Our target is a transposase from Actinomycetaceae, possibly just one domain of it: MSEKKPRKSYTPEFRRDAASIVIDQGVRIVSVAHELGVGEALLGRWVKHERERRQAEETGTPTTAFTC

And here is the nanobody we start from: QVQLQESGGGLVMTGGSLRLSCAVSGRTILVSIIAWFRQAPGKEREFVSGMRLSTGKTYSADSVKDRFTISRDKTKNTVYLQMNSLKPEDTAVYYCAARDIRIQSSSLGESQFSYWGQGTQVTVSS

Backbone model:
């Protein structure tokens, strides 16, 4: 029987909050991950998702050539 | 760990306006929501208006939603409460409060806020 319990579940609000600290306050991913007890890779994915979501919300404004 | 400092309170005539400021410092990475509460003499402390910092979503009590506007200056870690069309019933001590990011509740009750300022008095005279 291959069973692994999920370690943690995070609400959508928490994920956005955590990613937004990195994006808006410029705090390094490693520091936010350490403070919140979240894996760096997982937080990195949340940050990427949040950046993409914000870009989509800017629909109707000309997109610049590059987005980080 | 999070410090909140209110300013901008004072005495104003009915129909007047005030702008409250809440400066947030310390471990600001711990803050998900900044909110204003108020407490009039002999009454329970009540939610007034709040903002989730990640989304900019705002929340306001029905009694003030057409008169009070919450906003923020992202560069200064400061949240503002613009209070227009003030009435004597708005007289209270106004508190800035912050929710710890690790609290994942749908409630905006005062028990869901971890850090509190000292309060600033707003008095609206006839």
């Amino acid at each position: 029987m291959s069973e692994k319990k999920p370690r943690k579940s995070y609400t959508p609000e928490f994920r956005r909050d955590a990613a937004s600290i990195v994006i808006d306050q410029g705090v390094r991913i490693v520091s936010v991950a350490h403070e919140l007890g979240v894996g760096e890779a997982l937080l990195g994915r949340w940050v990427k998702h949040e950046r993409e979501r914000r870009q989509a919300e800017e629909t109707g404004t000309p997109t610049t050539a590059f987005t980080c | 760990q999070v410090q909140l400092q209110e300013s901008g309170g004072g005495l104003v005539m009915t129909g007047g306006s005030l702008r409250l400021s809440c400066a947030v410092s310390g471990r600001t990475i711990l803050v998900s929501i900044i909110a204003w509460f108020r407490q009039a003499p002999g009454k329970e402390r009540e939610f007034v208006s709040g903002m989730r910092l990640s989304t900019g979503k705002t929340y306001s009590a029905d009694s003030v939603k057409d008169r009070f506007t919450i906003s923020r200056d992202k560069t200064k870690n400061t949240v503002y409460l613009q209070m227009n069309s003030l009435k004597p019933e708005d007289t209270a001590v106004y508190y800035c409060a912050a929710r710890d990011i690790r609290i994942q509740s749908s409630s905006l009750g005062e028990s869901q806020f971890s850090y509190w300022g000292q309060g600033t008095q707003v008095t609206v005279s006839s």

The site is mostly helical. On the target, it offers acidic E13, D17 and E35, hydrophobic F14, I21 and L36, polar S20 and Q25, and a loop running from S9 to T11. We number sequentially along each chain, without an antibody scheme.

The nanobody brings all three binding loops. CDR1 meets the target's I21, Q25 and E35, CDR2 sits by E13, R16 and D17, and CDR3 touches T11, D17 and the hydrophobic residues. Every structure here is computed, and every effect on binding is predicted from those structures rather than measured. Each step is compared with the parent sequence, meaning the best design so far.

## Step 1: S32T

We begin in CDR1, where S32 only grazes the target's D17. The mutation S32T adds a methyl group, and it is predicted to impair binding. No reliable pose emerges, so the contacts cannot tell us why.

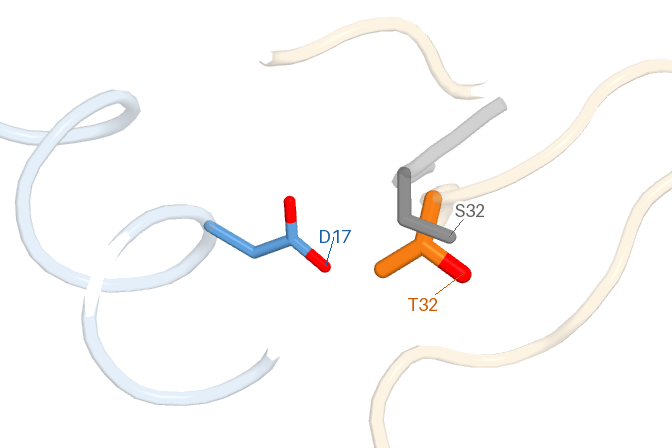
S32T beside target D17, with the old side chain gray, the new one orange and the target's residues blue. The close-ups each come from a single predicted structure, whose polar contacts are dashed; the discussion ignores those that don't recur across predictions.

## Step 2: R52Y

In CDR2, R52 rests against the target's E13 and forms a salt bridge with D17. R52Y puts a neutral ring there. This is predicted to be very harmful, and the nanobody's placement becomes uncertain. The acidic patch probably needs a positive partner.

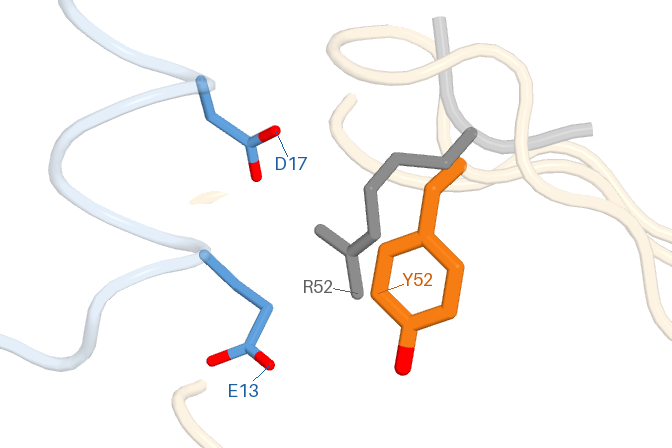
R52Y with target residues E13 and D17.

## Step 3: S32G

Back in CDR1, S32G removes the side chain that brushes the target's D17. Predicted binding is impaired, with no dependable pose to inspect. Glycine may leave the loop too flexible.

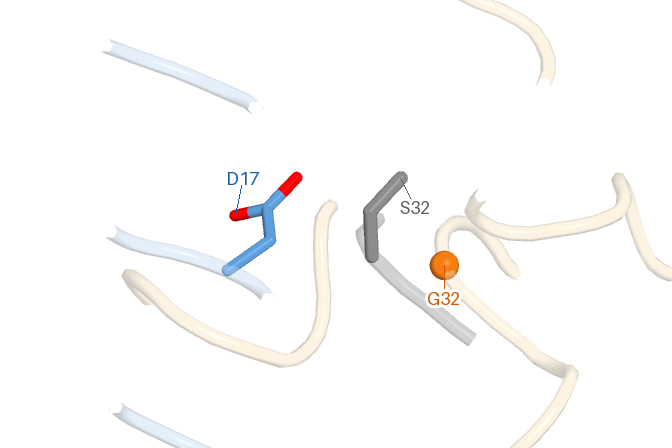
S32G near target residue D17.

## Step 4: R27F/L30K/S54T

Now three mutations arrive together. The binder's R27 pairs with the target's E35, L30 leans on that same glutamate, and S54 hydrogen-bonds to the target's D17. The combination is predicted to be harmful and gives no trustworthy pose. Losing the salt bridge could matter, but we cannot single out one mutation.

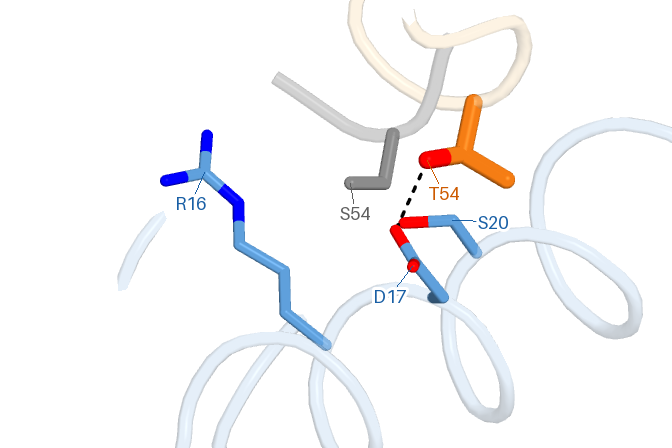
S54T with target residues R16, D17 and S20.

## Step 5: Q104V

Over in CDR3, Q104 hydrogen-bonds to the target's T11, backbone included, and lies against T11 and F14. Swapping it for valine is predicted to impair binding. The new pose is unclear, but valine is shorter and its side chain cannot form hydrogen bonds, which is a likely cost.

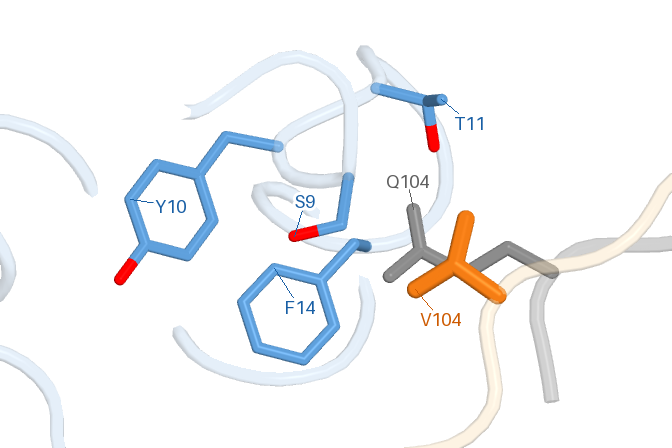
Q104V with target residues S9, Y10, T11 and F14.

## Step 6: S32R

What about a positive charge where the binder's S32 skims the target's D17? S32R is predicted to be harmful, and no clear arrangement results. Despite the acid nearby, this position may be suited to serine's particular size and shape.

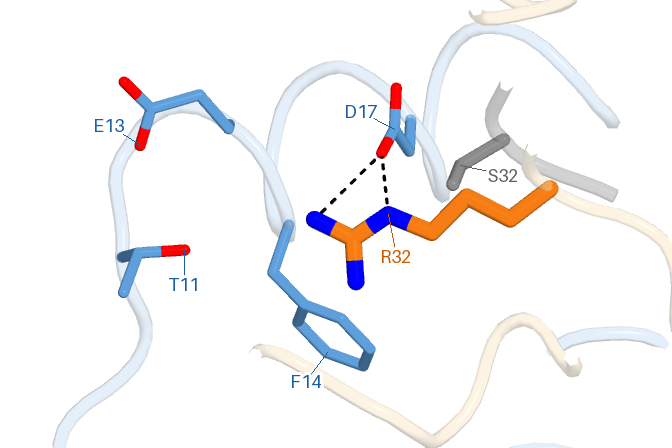
S32R with target residues T11, E13, F14 and D17.

## Step 7: L30I

The binder's L30 lies against the target's E35, and L30I moves its branch point closer to the backbone. The prediction is impaired binding. We have no firm pose, but since these residues are isomers, shape is the natural suspect.

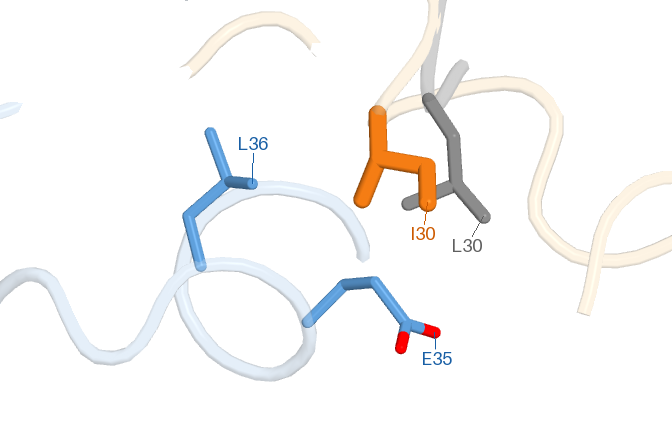
L30I with target residues E35 and L36.

## Step 8: L30S/S32E/R52G

Here we shrink L30, which touches the target's E35, put an acid at S32, beside the target's D17, and remove the R52 side chain that pairs with that aspartate. Together these mutations are predicted to impair binding severely, leaving the pose unresolved. A lost salt bridge and added repulsion are plausible causes, though this step cannot separate them.

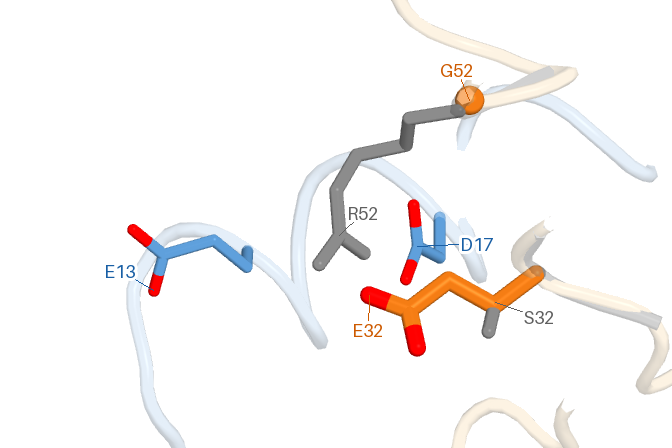
R52G and S32E, laid onto the parent's pose, with target residues E13 and D17.

## Step 9: R27N/L30A/S54G

This step shortens R27 and L30, both in contact with the target's E35, and S54, which hydrogen-bonds to the target's D17. The set is predicted to be harmful. No convincing pose appears, perhaps because the two loops give up too much contact between them.

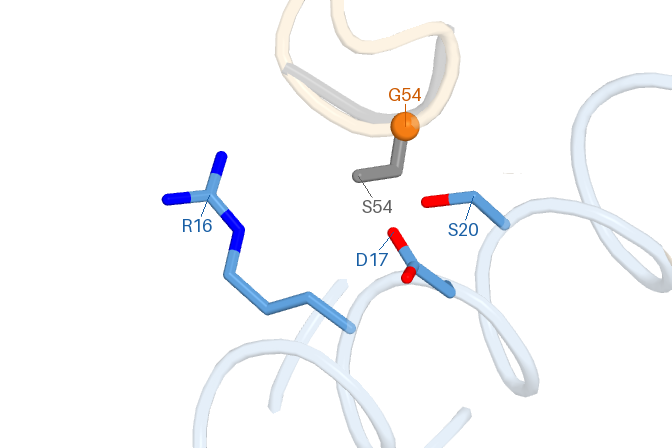
S54G, laid onto the parent's pose, with target residues R16, D17 and S20.

## Step 10: R52G

Now take R52G alone, removing the side chain that meets the target's E13 and D17. By itself it is predicted to be very harmful, again without a settled pose. A large ring and no side chain at all fare similarly, which suggests that arginine's charge and reach are what count.

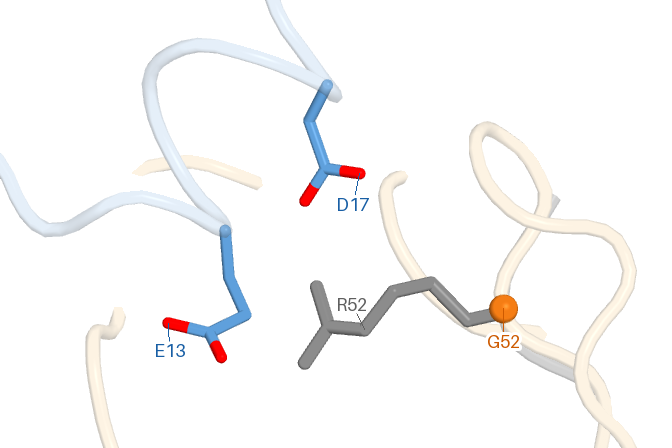
R52G with target residues E13 and D17.

## Step 11: S54K

The binder's S54 touches and hydrogen-bonds to the target's D17, and S54K offers that acid a lysine instead. The mutation is predicted to impair binding. With no reliable pose, we can only guess that the long, flexible chain fits poorly. Our parent sequence is still the starting design.

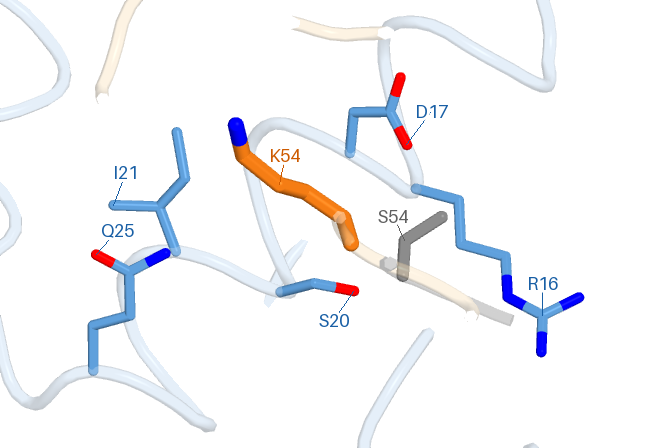
S54K with target residues R16, D17, S20, I21 and Q25.

## Step 12: I29F

In CDR1, I29 sits against the target's I21. Enlarging it to phenylalanine is predicted to be harmless, with no real gain. The ring keeps I21 and reaches the target's E35, while the binder's T28 loses its hydrogen bond to the target's Q25. Those changes may cancel, and the mutation is not kept.

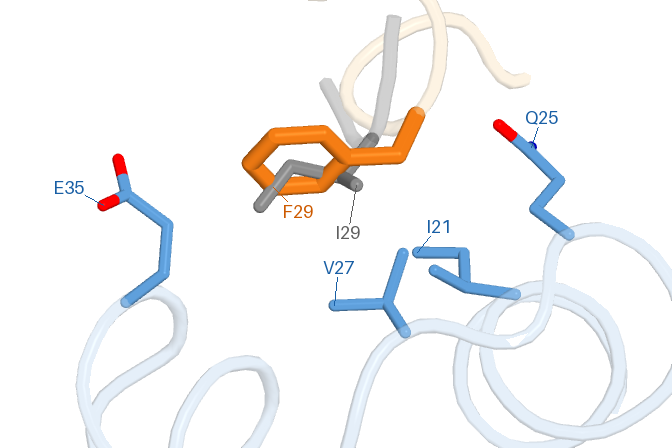
I29F with target residues I21, Q25, V27 and E35.

## Step 13: L30Y

Next door, L30Y replaces the leucine resting on the target's E35 with tyrosine. This is predicted to improve binding, and we have a new parent sequence.

Y30 keeps E35 and extends to the target's I21 and L36. Its neighbours adjust too. The binder's I29 shifts from the target's I21 to Q25, and T28 gives up its hydrogen bond to that glutamine. In CDR3, I101 picks up the target's A18, and R102 hydrogen-bonds to the backbone of the target's E35. The broad ring probably helps by covering hydrophobic surface that leucine does not reach.

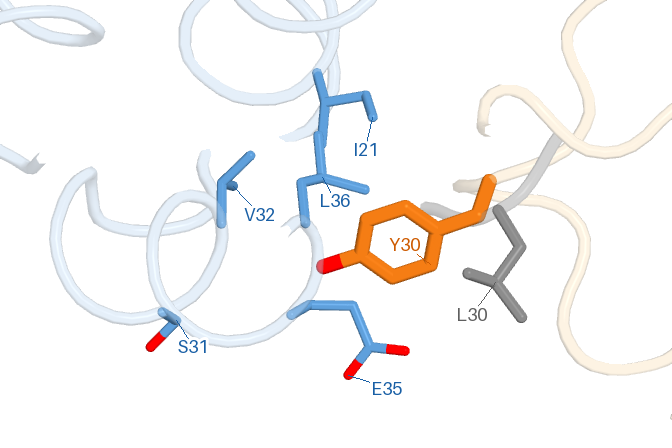
L30Y with target residues I21, S31, V32, E35 and L36.

## Step 14: I101L

In this parent, I101 of CDR3 nestles among the target's F14, D17, A18 and L36. Changing it to leucine is predicted to be harmful, so isoleucine stays. L101 trades A18 for I21 and keeps the rest, which hardly explains the result. Branching near the backbone may suit this position better.

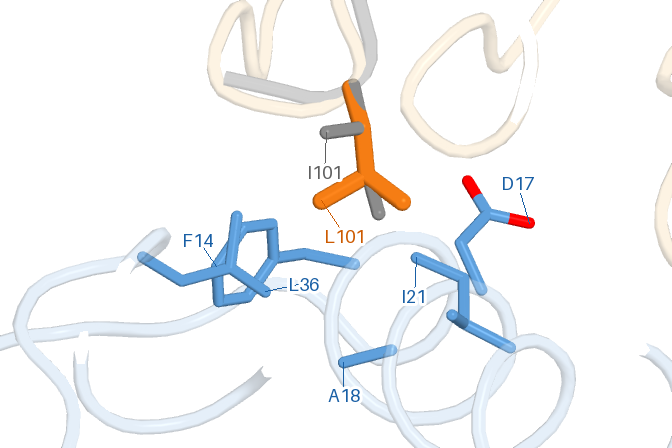
I101L with target residues F14, D17, A18, I21 and L36.

## Step 15: S54F

We return to the binder's S54 and its hydrogen bond to the target's D17, this time substituting phenylalanine. Binding is predicted to be impaired, and the parent stands. The ring lies across the target's D17, S20 and I21, but that extra contact apparently does not repay the loss of a polar group.

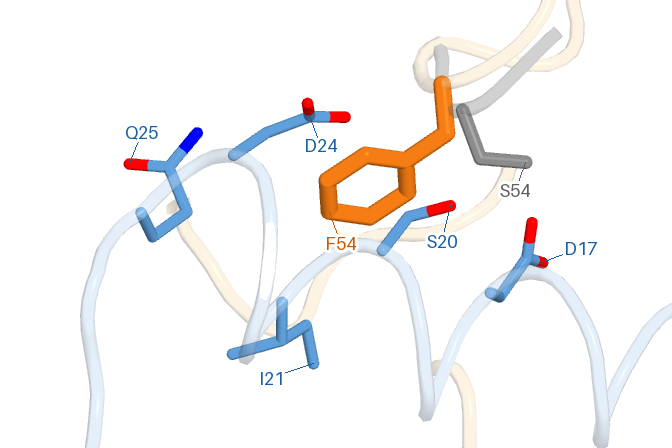
S54F with target residues D17, S20, I21, D24 and Q25.

## Step 16: S54Y

S54Y replaces the same serine, still bonded to the target's D17, with tyrosine. This mutation is predicted to be helpful, and it joins L30Y in the parent sequence.

Y54 covers the target's D17, S20 and I21 and also reaches Q25. Meanwhile, the binder's R52 settles against D17, and I101 loses touch with the target's A18. Notice that only a hydroxyl separates this design from the phenylalanine version. A polar tip likely suits the surface by Q25, although no hydrogen bond appears there in this structure.

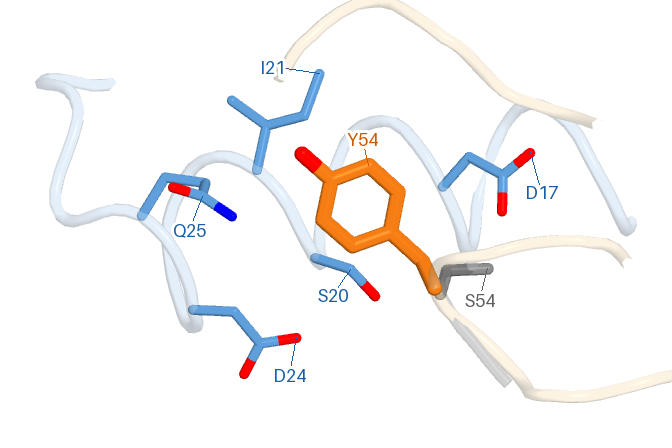
S54Y with target residues D17, S20, I21, D24 and Q25.

## Step 17: I101V/I103R/Q112E

These mutations all fall in CDR3. I101 touches the target's F14, D17 and L36, while I103 and Q112 make no consistent contact with the target. The trio is predicted to improve binding and is carried forward.

V101 retains only D17, and neither R103 nor E112 engages the target steadily. Elsewhere, the binder's Y54 gains a hydrogen bond to the target's Q25, while R52 loses its close packing with D17 but keeps the salt bridge. The loops may be settling differently, but the contacts explain little, and no single mutation can take the credit.

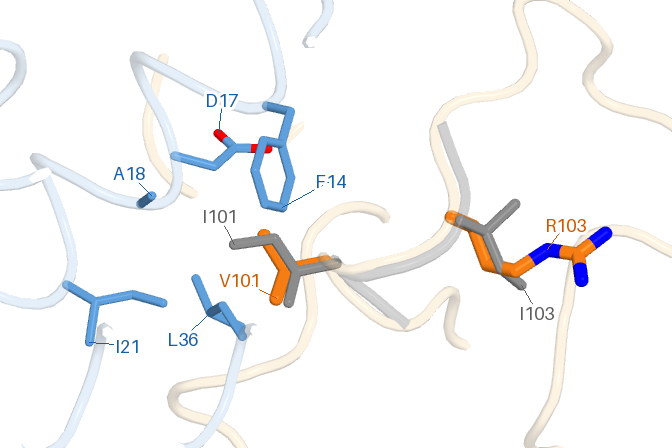
I101V and I103R with target residues F14, D17, A18, I21 and L36.

## What the predictions favor

The best design overall carries L30Y/S54Y/I101V/I103R/Q112E: QVQLQESGGGLVMTGGSLRLSCAVSGRTIYVSIIAWFRQAPGKEREFVSGMRLYTGKTYSADSVKDRFTISRDKTKNTVYLQMNSLKPEDTAVYYCAARDVRRQSSSLGESEFSYWGQGTQVTVSS

It is predicted to bind far better than the starting nanobody, and its interface is modelled with confidence.

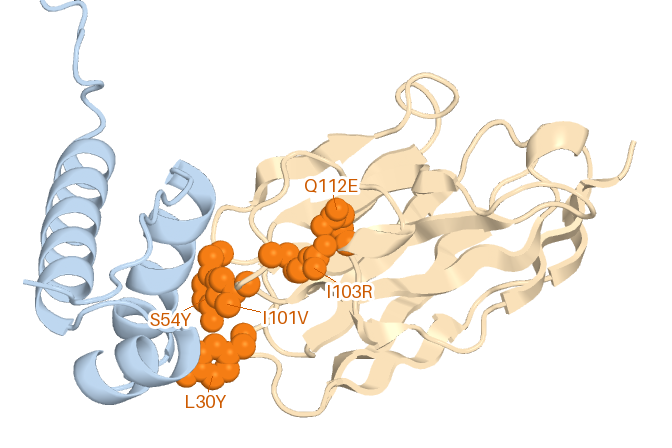
The whole final complex, with the target pale blue, the binder pale orange and the side chains that differ from the start as orange spheres.

So what does this target want? First, the predictions favor positive partners for its acids. The binder's R52 pairs with the target's D17, and every variant lacking it suffers a large predicted loss. In the final interface, the binder's R27 and R102 both form salt bridges with the target's E35.

Second, they favor tyrosines around the target's I21. The one at binder position 30 extends to E35 and L36, and the one at 54 runs from D17 to Q25. In CDR3, they favor glutamine at 104, which holds the backbone of the target's T11 and lies against Y10 and F14. Position 101 seems to suit a side chain branched near the backbone, though valine is tested only alongside other mutations.

Finally, they argue against threonine, glycine or arginine in place of the binder's S32, lysine or phenylalanine at 54, and valine at 104. Even the conservative L30I and I101L are predicted to be harmful. At this site, matching charge or hydrophobicity appears to pay only when the side chain's shape and polar groups fit as well.